# Mutational analysis of a minibinder against a Roseivirga thioesterase

The binder covers an exposed β-strand edge of a Roseivirga thioesterase, along with a neighbouring helix and the N-terminal loop. In the starting model, the first strand of this 63-residue minibinder pairs with that edge through backbone hydrogen bonds.

Target sequence: MSRIRIELPENQVFETILRVRISDINYGNHLGNDSVLSLMHEARFQFYKSLGYTDELNIDGVGTIQVDTAIQYKGEGFHGDEIVAAIYLGDTTAKSMDLFYKLTTGSPDRLIALGKTGIAFYNYETRKVSAMPEAIKNKLDGLSA

Starting binder: GEPPDFEVIFLNPDENTERLVEEYSEGYELIKVEENEDERVMTYRSKEDGSILVIHVAKNPFQ

Co-folded model of the target and the binder:
């Protein structure tokens, strides 16, 4: 089975609205790889802020690092589009979490892209994966209720 | 018609990178490799339906 087939888990934990800028549009009227990555990053940053965090390198005293990022392009995005970015919480481990992204636009909603980031808690001094802090683990567990 | 499945993977390099490349590309045929000072980029095509997979492997770890 391909690891790149993105299937959204059931647990939507966050949603935000983002604007497509002219700089987000590549030749051929598709959102570019950089643009989709930037939209996912902005949504993730807002999600962290909704949990009380202002710095991805300091989540309860521990940094984070992306292990992998996957994007499946489904449709076109255009300048001026209002993008709804939904974040879903996937599997968590003692040291990591998966975040999934659905980017839609328009009325009725039109799917633009699906995304996934594997995120590990990480000690940048030792360059090793470390445990997920209890405080964020409790916050994430509360979102699954 | 509808855009073909177009999938892009970005890997932060570590000891598992080559294993992950093999796992993500299972069922695909490598059609192009590009490399610069920042990354290696491998483009694959599915033998089943012609969909495109692109795997980027950074040369230096990133956040």
């Amino acid at each position: 089975m391909s690891r790149i087939r993105i299937e959204l888990p059931e647990n939507q934990v966050f949603e935000t609205i983002l604007r497509v800028r002219i700089s987000d549009i590549n030749y051929g009227n598709h959102l570019g790889n950089d643009s989709v990555l930037s939209l996912m990053h902005e949504a993730r940053f807002q999600f962290y802020k909704s949990l009380g965090y202002t710095d991805e390198l300091n989540i309860d005293g521990v940094g984070t690092i992306q292990v992998d990022t996957a994007i499946q392009y489904k449709g076109e995005g255009f300048h001026g589009d209002e993008i709804v970015a939904a974040i879903y919480l996937g599997d968590t481990t003692a040291k990591s979490m998966d975040l999934f992204y659905k980017l839609t636009t328009g009325s009725p909603d039109r799917l633009i892209a699906l995304g996934k980031t594997g995120i590990a808690f990480y000690n940048y001094e030792t360059r090793k994966v470390s445990a997920m802090p209890e405080a964020i683990k409790n916050k994430l567990d509360g979102l699954s209720a | 018609g509808e855009p073909p499945d177009f999938e892009v993977i970005f890997l932060n390099p570590d000891e598992n990178t080559e294993r992950l490349v093999e796992e993500y590309s299972e069922g695909y045929e490598l059609i192009k490799v590009e490399e610069n000072e920042d990354e290696r980029v491998m483009t694959y095509r599915s033998k089943e339906d012609g969909s495109i997979l692109v795997i980027h492997v950074a040369k230096n770890p990133f956040q």

All structures and outcomes here are computed predictions, untested by experiment. Each variant is made from and compared with the parent, the best design so far. Mutations are always in the binder.

## 1. Positions 4, 11, 12 and 49

The variant with proline 4 to alanine, leucine 11 to glutamate, asparagine 12 to threonine and aspartate 49 to threonine is predicted to be a worse binder than the parent. Its pose is uncertain. Of the replaced residues, Asn12 does most, touching target Ile65 and hydrogen bonding to the backbone of target Gln66 and Val67, so its loss may matter.

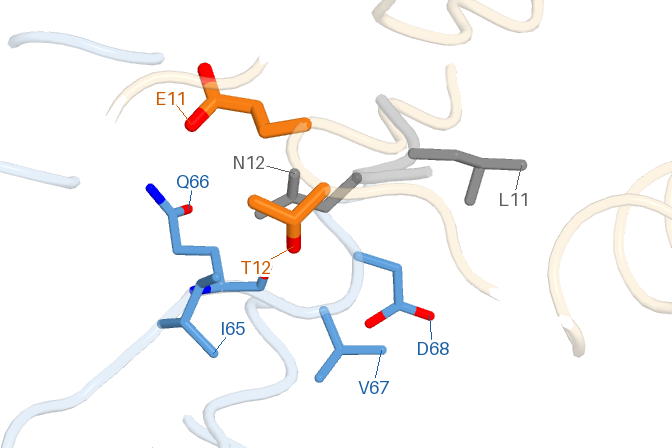
Leucine 11 to glutamate and asparagine 12 to threonine, overlaid on the parent's pose, with old side chains gray, new ones orange and target Ile65 to Asp68 blue. Dashes in these pictures mark polar contacts in a single prediction; the discussion ignores those that don't recur across predictions.

## 2. Positions 7, 9, 51 and 62

Should the binder carry glutamate 7 to phenylalanine, isoleucine 9 to phenylalanine, serine 51 to lysine and phenylalanine 62 to glutamine, its affinity is expected to fall. Binder Glu7 and Ile9 both rest against target Ile4. Two rings might crowd that spot, although no reliable structure shows this.

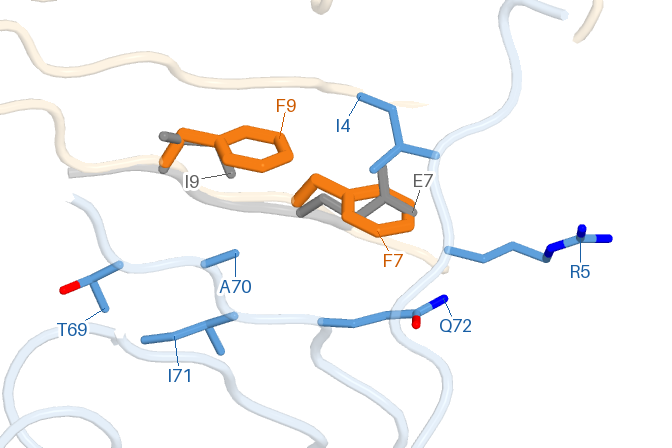
Glutamate 7 and isoleucine 9 to phenylalanine, near target Ile4, Ala70 and Gln72.

## 3. Positions 3, 6, 11 and 23

Against the parent, the combination of proline 3 to threonine, phenylalanine 6 to valine, leucine 11 to aspartate and glutamate 23 to aspartate likely loses heavily on predicted binding. The variant cannot be placed reliably. Binder Phe6 lies against target Tyr73, an aromatic contact that valine may be too small to replace.

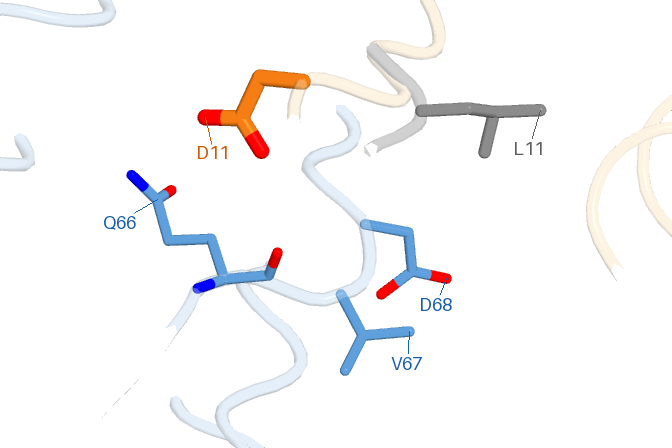
Leucine 11 to aspartate, overlaid on the parent's pose beside target Gln66, Val67 and Asp68.

## 4. Positions 3, 6, 10 and 23

Here the mutations are proline 3 to alanine, phenylalanine 6 to isoleucine, phenylalanine 10 to serine and glutamate 23 to asparagine: predicted binding worsens sharply. No clear pose emerges. The binder gives up the Phe6 ring on target Tyr73 and the Phe10 ring on target Leu37 and Thr69, probably burying less nonpolar surface.

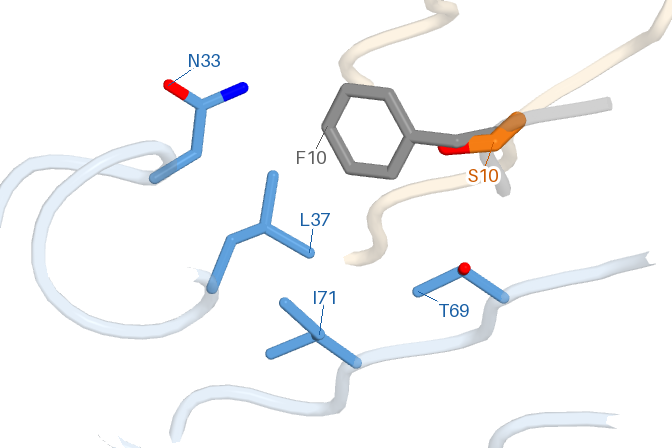
Phenylalanine 10 to serine, near target Leu37, Thr69 and Ile71.

## 5. Positions 6, 23, 53 and 63

The form with phenylalanine 6 to lysine, glutamate 23 to glutamine, leucine 53 to tyrosine and glutamine 63 to asparagine is predicted to grip the target far less tightly. Its contacts are unresolved. Possible costs include losing the ring beside target Tyr73 and disturbing the fit of binder Leu53 against target Ile4.

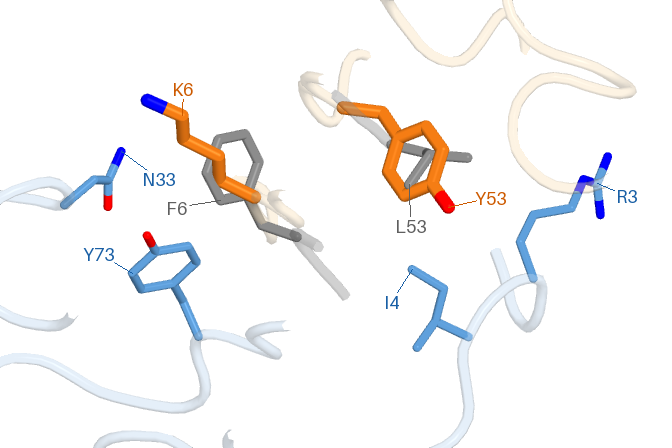
Phenylalanine 6 to lysine and leucine 53 to tyrosine, with target Ile4 and Tyr73.

## 6. Position 56

The histidine 56 to tyrosine variant is modelled as a worse binder than the parent. Binder His56 has no stable contact with the target and the variant's placement is uncertain, so the contacts do not explain this result.

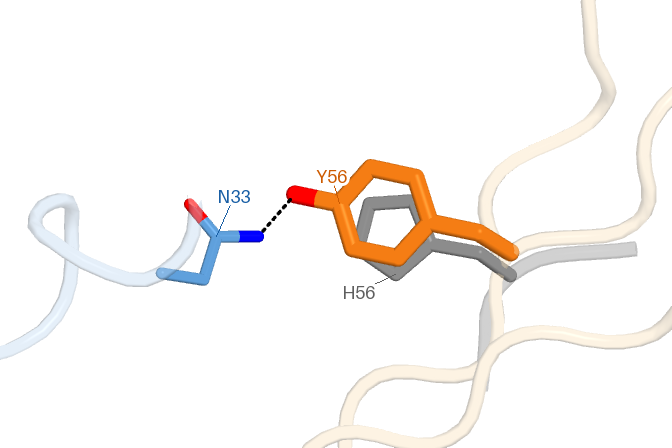
Histidine 56 to tyrosine, with target Asn33.

## 7. Positions 6, 8, 24 and 63

Should the binder carry phenylalanine 6 to methionine, together with valine 8, tyrosine 24 and glutamine 63 each to phenylalanine, its predicted affinity falls steeply. No dependable complex results. Binder Tyr24 loses the hydroxyl that can hydrogen bond to target Asp68, and a ring replacing Val8 may fit poorly beside target Asn33 and Tyr73.

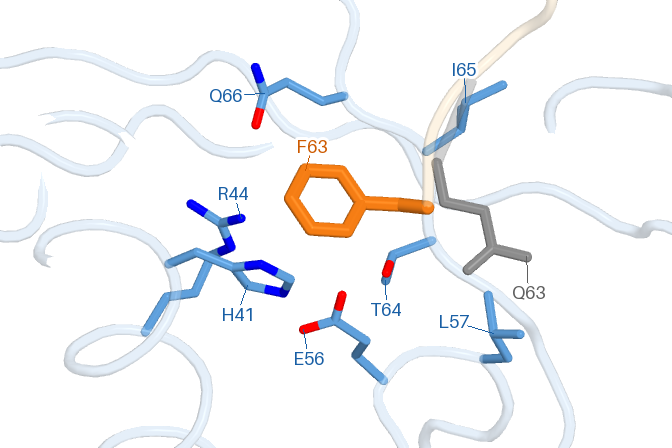
Glutamine 63 to phenylalanine, near target Leu57, Ile65 and Gln66.

## 8. Positions 10, 11, 20 and 23

Against the parent, the set of phenylalanine 10 to tyrosine, leucine 11 to serine, leucine 20 to methionine and glutamate 23 to aspartate likely ties on predicted binding. The binder slides, moving position 10 from target Leu37 and Thr69 to Asp68. The backbone bond to target Tyr73 passes from binder Phe6 to Asp5, which loses its salt bridge to target Lys74. Gains and losses appear to balance, and the parent is retained.

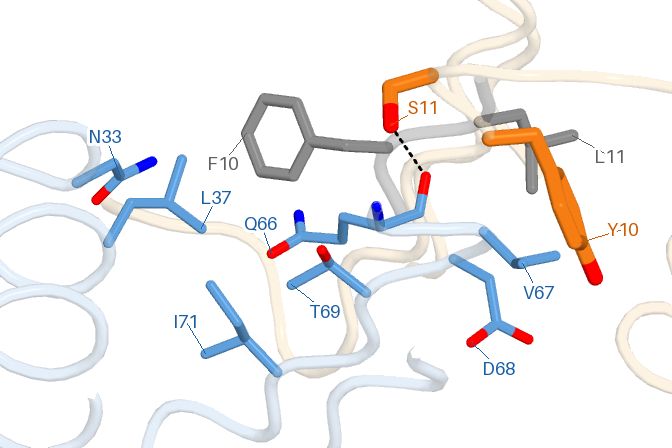
Phenylalanine 10 to tyrosine and leucine 11 to serine, with target Leu37 and Gln66 to Thr69.

## 9. Positions 5, 7, 12 and 23

The mutations here are aspartate 5 to glutamine, glutamate 7 to leucine, asparagine 12 to serine and glutamate 23 to tryptophan: computed binding worsens. The pose is unsettled, but lost polar contacts may contribute. Glutamine cannot keep binder Asp5's salt bridges to target Arg5 and Lys74, nor leucine the side-chain hydrogen bond to target Gln72.

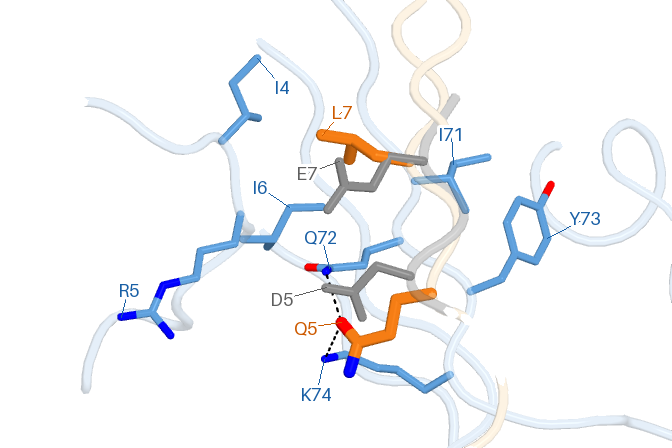
Glutamate 7 to leucine and aspartate 5 to glutamine, with target Arg5, Gln72 and Lys74.

## 10. Positions 8, 10, 51 and 53

The form with valine 8 to asparagine, phenylalanine 10 to valine, serine 51 to glutamine and leucine 53 to valine is expected to hold the target less tightly. Its position is poorly defined. Polar or smaller side chains replace those contacting target Tyr73, Leu37 and Ile4, plausibly weakening hydrophobic packing.

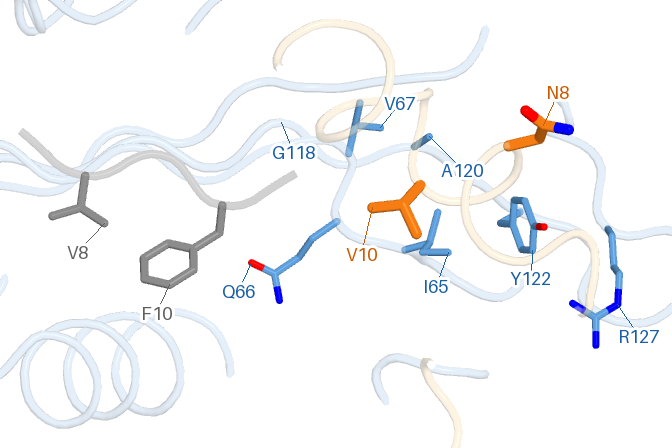
Phenylalanine 10 to valine and valine 8 to asparagine, overlaid on the parent's pose, with target Ile65, Val67 and Tyr122.

## 11. Position 7

The glutamate 7 to methionine variant is predicted to be a better binder than the parent. Methionine gives up a hydrogen bond to target Gln72 but still lies against target Ile4 and Gln72, and also reaches target Ile6. A flexible nonpolar chain probably suits these isoleucines better than a carboxylate does.

Elsewhere, binder Tyr28 gains contact with target Arg3 and the Ile4 backbone, binder Phe10 meets target Asn33, and binder Ile9 leaves target Ala70. This variant becomes the parent.

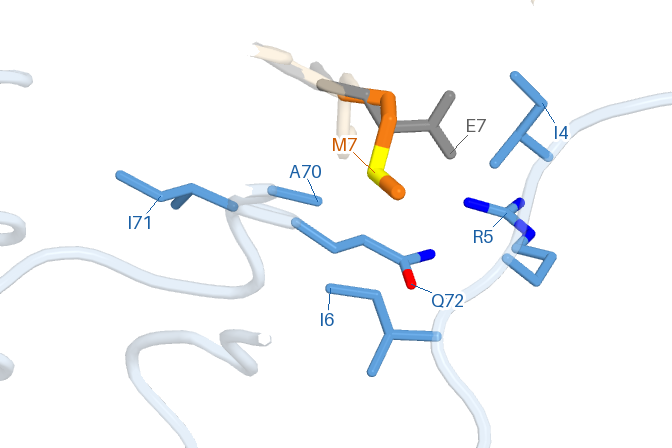
Glutamate 7 to methionine, beside target Ile4, Ile6 and Gln72.

## 12. Positions 7, 10, 11 and 52

Should the binder carry methionine 7 to phenylalanine, phenylalanine 10 to leucine, leucine 11 to proline and isoleucine 52 to valine, its affinity is predicted to rise. The strand pairing changes register. Binder position 7 leaves target Ile4, Ile6 and Gln72 to sit among Leu37, Ile71 and Tyr73, a hydrophobic patch that appears to suit a ring, and bonds to the Ile71 backbone.

Binder Phe6 turns to target Ile4 and Gln72, while Asp5 exchanges its salt bridge with target Lys74 for a backbone bond to Tyr73. Binder Leu10 meets target Asp68, Pro11 meets target Gln66, and Val52 has no lasting contact. No mutation can be credited alone, and Phe7 also appears in variant 2, so context probably matters. All four pass into the new parent.

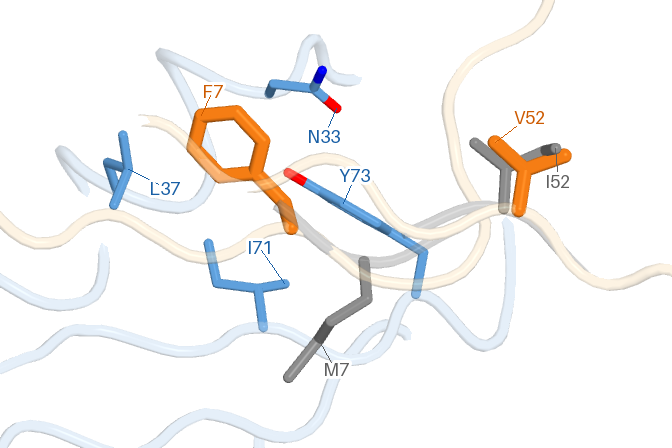
Methionine 7 to phenylalanine and isoleucine 52 to valine, with the old binder overlaid on the new pose and target Leu37, Ile71 and Tyr73 drawn.

## 13. Position 6

Against the parent, phenylalanine 6 to tyrosine likely ties on predicted binding. The ring stays against target Ile4 and Gln72 and adds a hydrogen bond to Gln72, which perhaps only replaces one with water. The mutation is not kept.

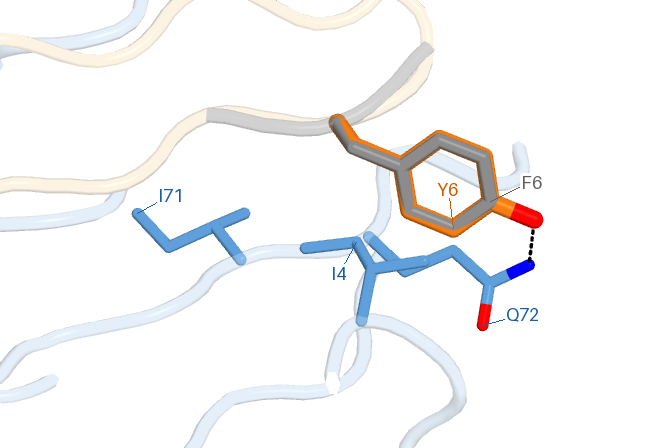
Phenylalanine 6 to tyrosine, beside target Ile4, Ile71 and Gln72.

## 14. Positions 5, 11, 12 and 62

This variant combines aspartate 5 to leucine, proline 11 to leucine, asparagine 12 to histidine and phenylalanine 62 to tyrosine: modelled binding worsens greatly. The strand slips toward its starting register. Binder Phe6 takes back the backbone bond to target Tyr73 from position 5, and Phe7 leaves target Leu37 for Ile4. New contacts from binder Tyr62 to target Tyr122, Tyr124 and Arg127 apparently fail to compensate.

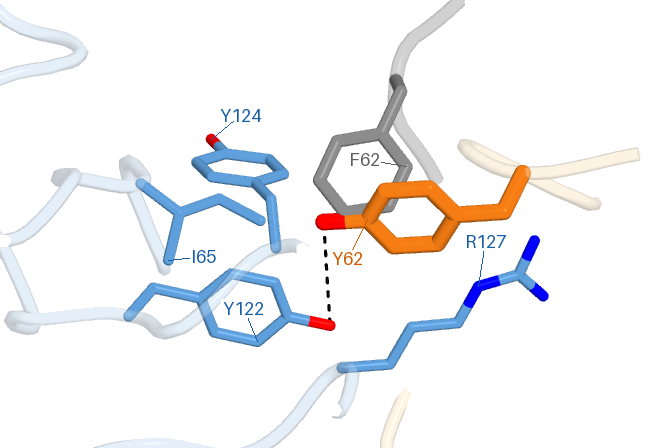
Phenylalanine 62 to tyrosine near target Tyr122, Tyr124 and Arg127, with the old binder overlaid on the new pose.

## 15. Positions 9, 10, 11 and 20

The form with isoleucine 9 to valine, leucine 10 to phenylalanine, proline 11 to isoleucine and leucine 20 to lysine is predicted to grip far less tightly. It has no trustworthy pose. Binder Leu20 touches target Arg3, which could repel a lysine. As in variant 14, the binder also loses Pro11, which may help set the register.

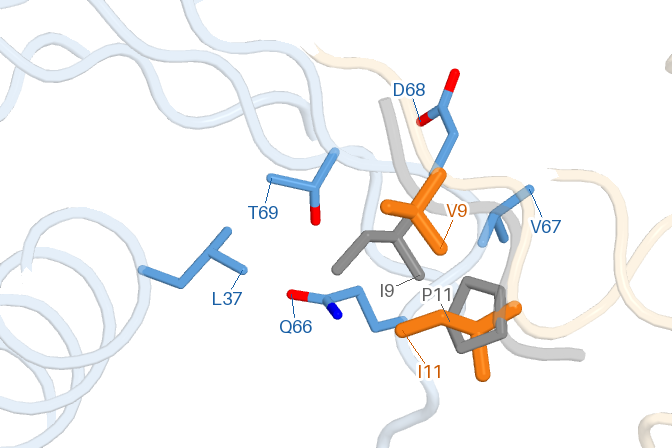
Isoleucine 9 to valine and proline 11 to isoleucine, with target Leu37, Gln66 and Thr69.

## 16. Positions 1, 5, 9 and 23

The variant with glycine 1 to valine, aspartate 5 to glutamate, isoleucine 9 to valine and glutamate 23 to methionine is computed to be a worse binder than the parent. Backbone bonds at binder positions 5 and 9 survive. However, the shorter Val9 no longer reaches target Leu37, and Met23 loses all stable contact with target Arg3, including a salt bridge. Either loss could contribute.

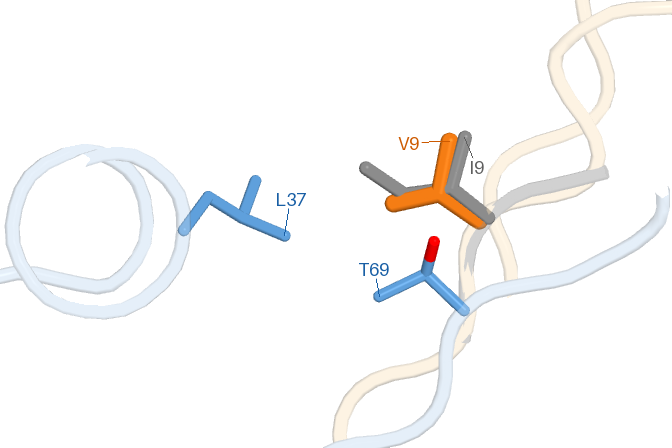
Isoleucine 9 to valine, with target Leu37 and Thr69.

## 17. Positions 6, 7, 23 and 53

Should the binder carry phenylalanine 6 to arginine, phenylalanine 7 to leucine, glutamate 23 to proline and leucine 53 to phenylalanine, its expected affinity drops sharply. The complex is not modelled with confidence. The pairing strand loses both rings, while proline cannot form the salt bridge to target Arg3 and may distort the binder's helix.

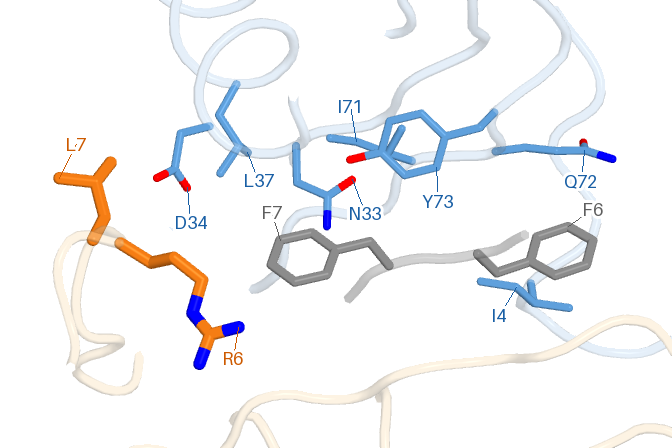
Phenylalanine 7 to leucine and phenylalanine 6 to arginine, overlaid on the parent's pose, with target Ile4, Leu37 and Ile71 to Tyr73.

## Final design and target preferences

The best design is variant 12, predicted to bind far better than the start and with a confidently modelled interface. It differs from the start by Phe7, Leu10, Pro11 and Val52.

Final binder: GEPPDFFVILPNPDENTERLVEEYSEGYELIKVEENEDERVMTYRSKEDGSVLVIHVAKNPFQ

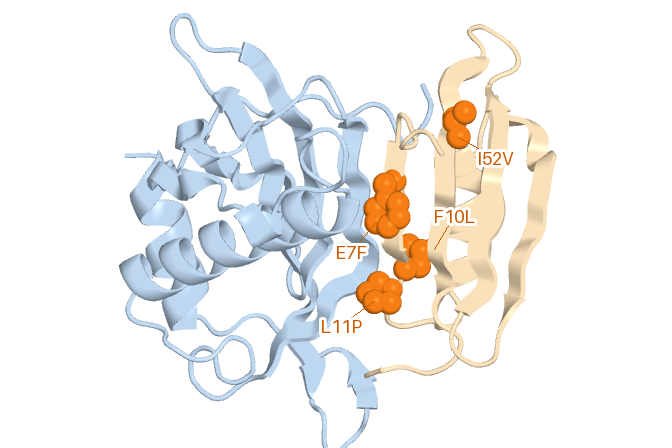
The final complex, with the target pale blue, the binder pale orange and side chains that differ from the start as orange spheres.

The predictions favor a binder whose backbone at positions 5, 7 and 9 pairs with target Tyr73, Ile71 and Thr69, with hydrophobic side chains on both faces of the strand. On one face, aromatic Phe7 covers target Leu37, Ile71 and Tyr73, and Ile9 is long enough to reach Leu37. On the other, phenylalanine or tyrosine at position 6 covers target Ile4 and Gln72. Binder Leu10, Pro11 and Asn12 continue along target Asp68, Gln66 and Ile65.

At the target's N-terminus, the favored design surrounds Ile4 with binder Tyr24, Tyr28 and Leu53, and meets Arg3 with binder Leu20 and acidic Glu23. Although the evidence comes mostly from combined mutations, the predictions argue against shrinking or charging the strand's hydrophobic side chains, replacing Pro11 in this register, and removing the acid or adding positive charge beside target Arg3.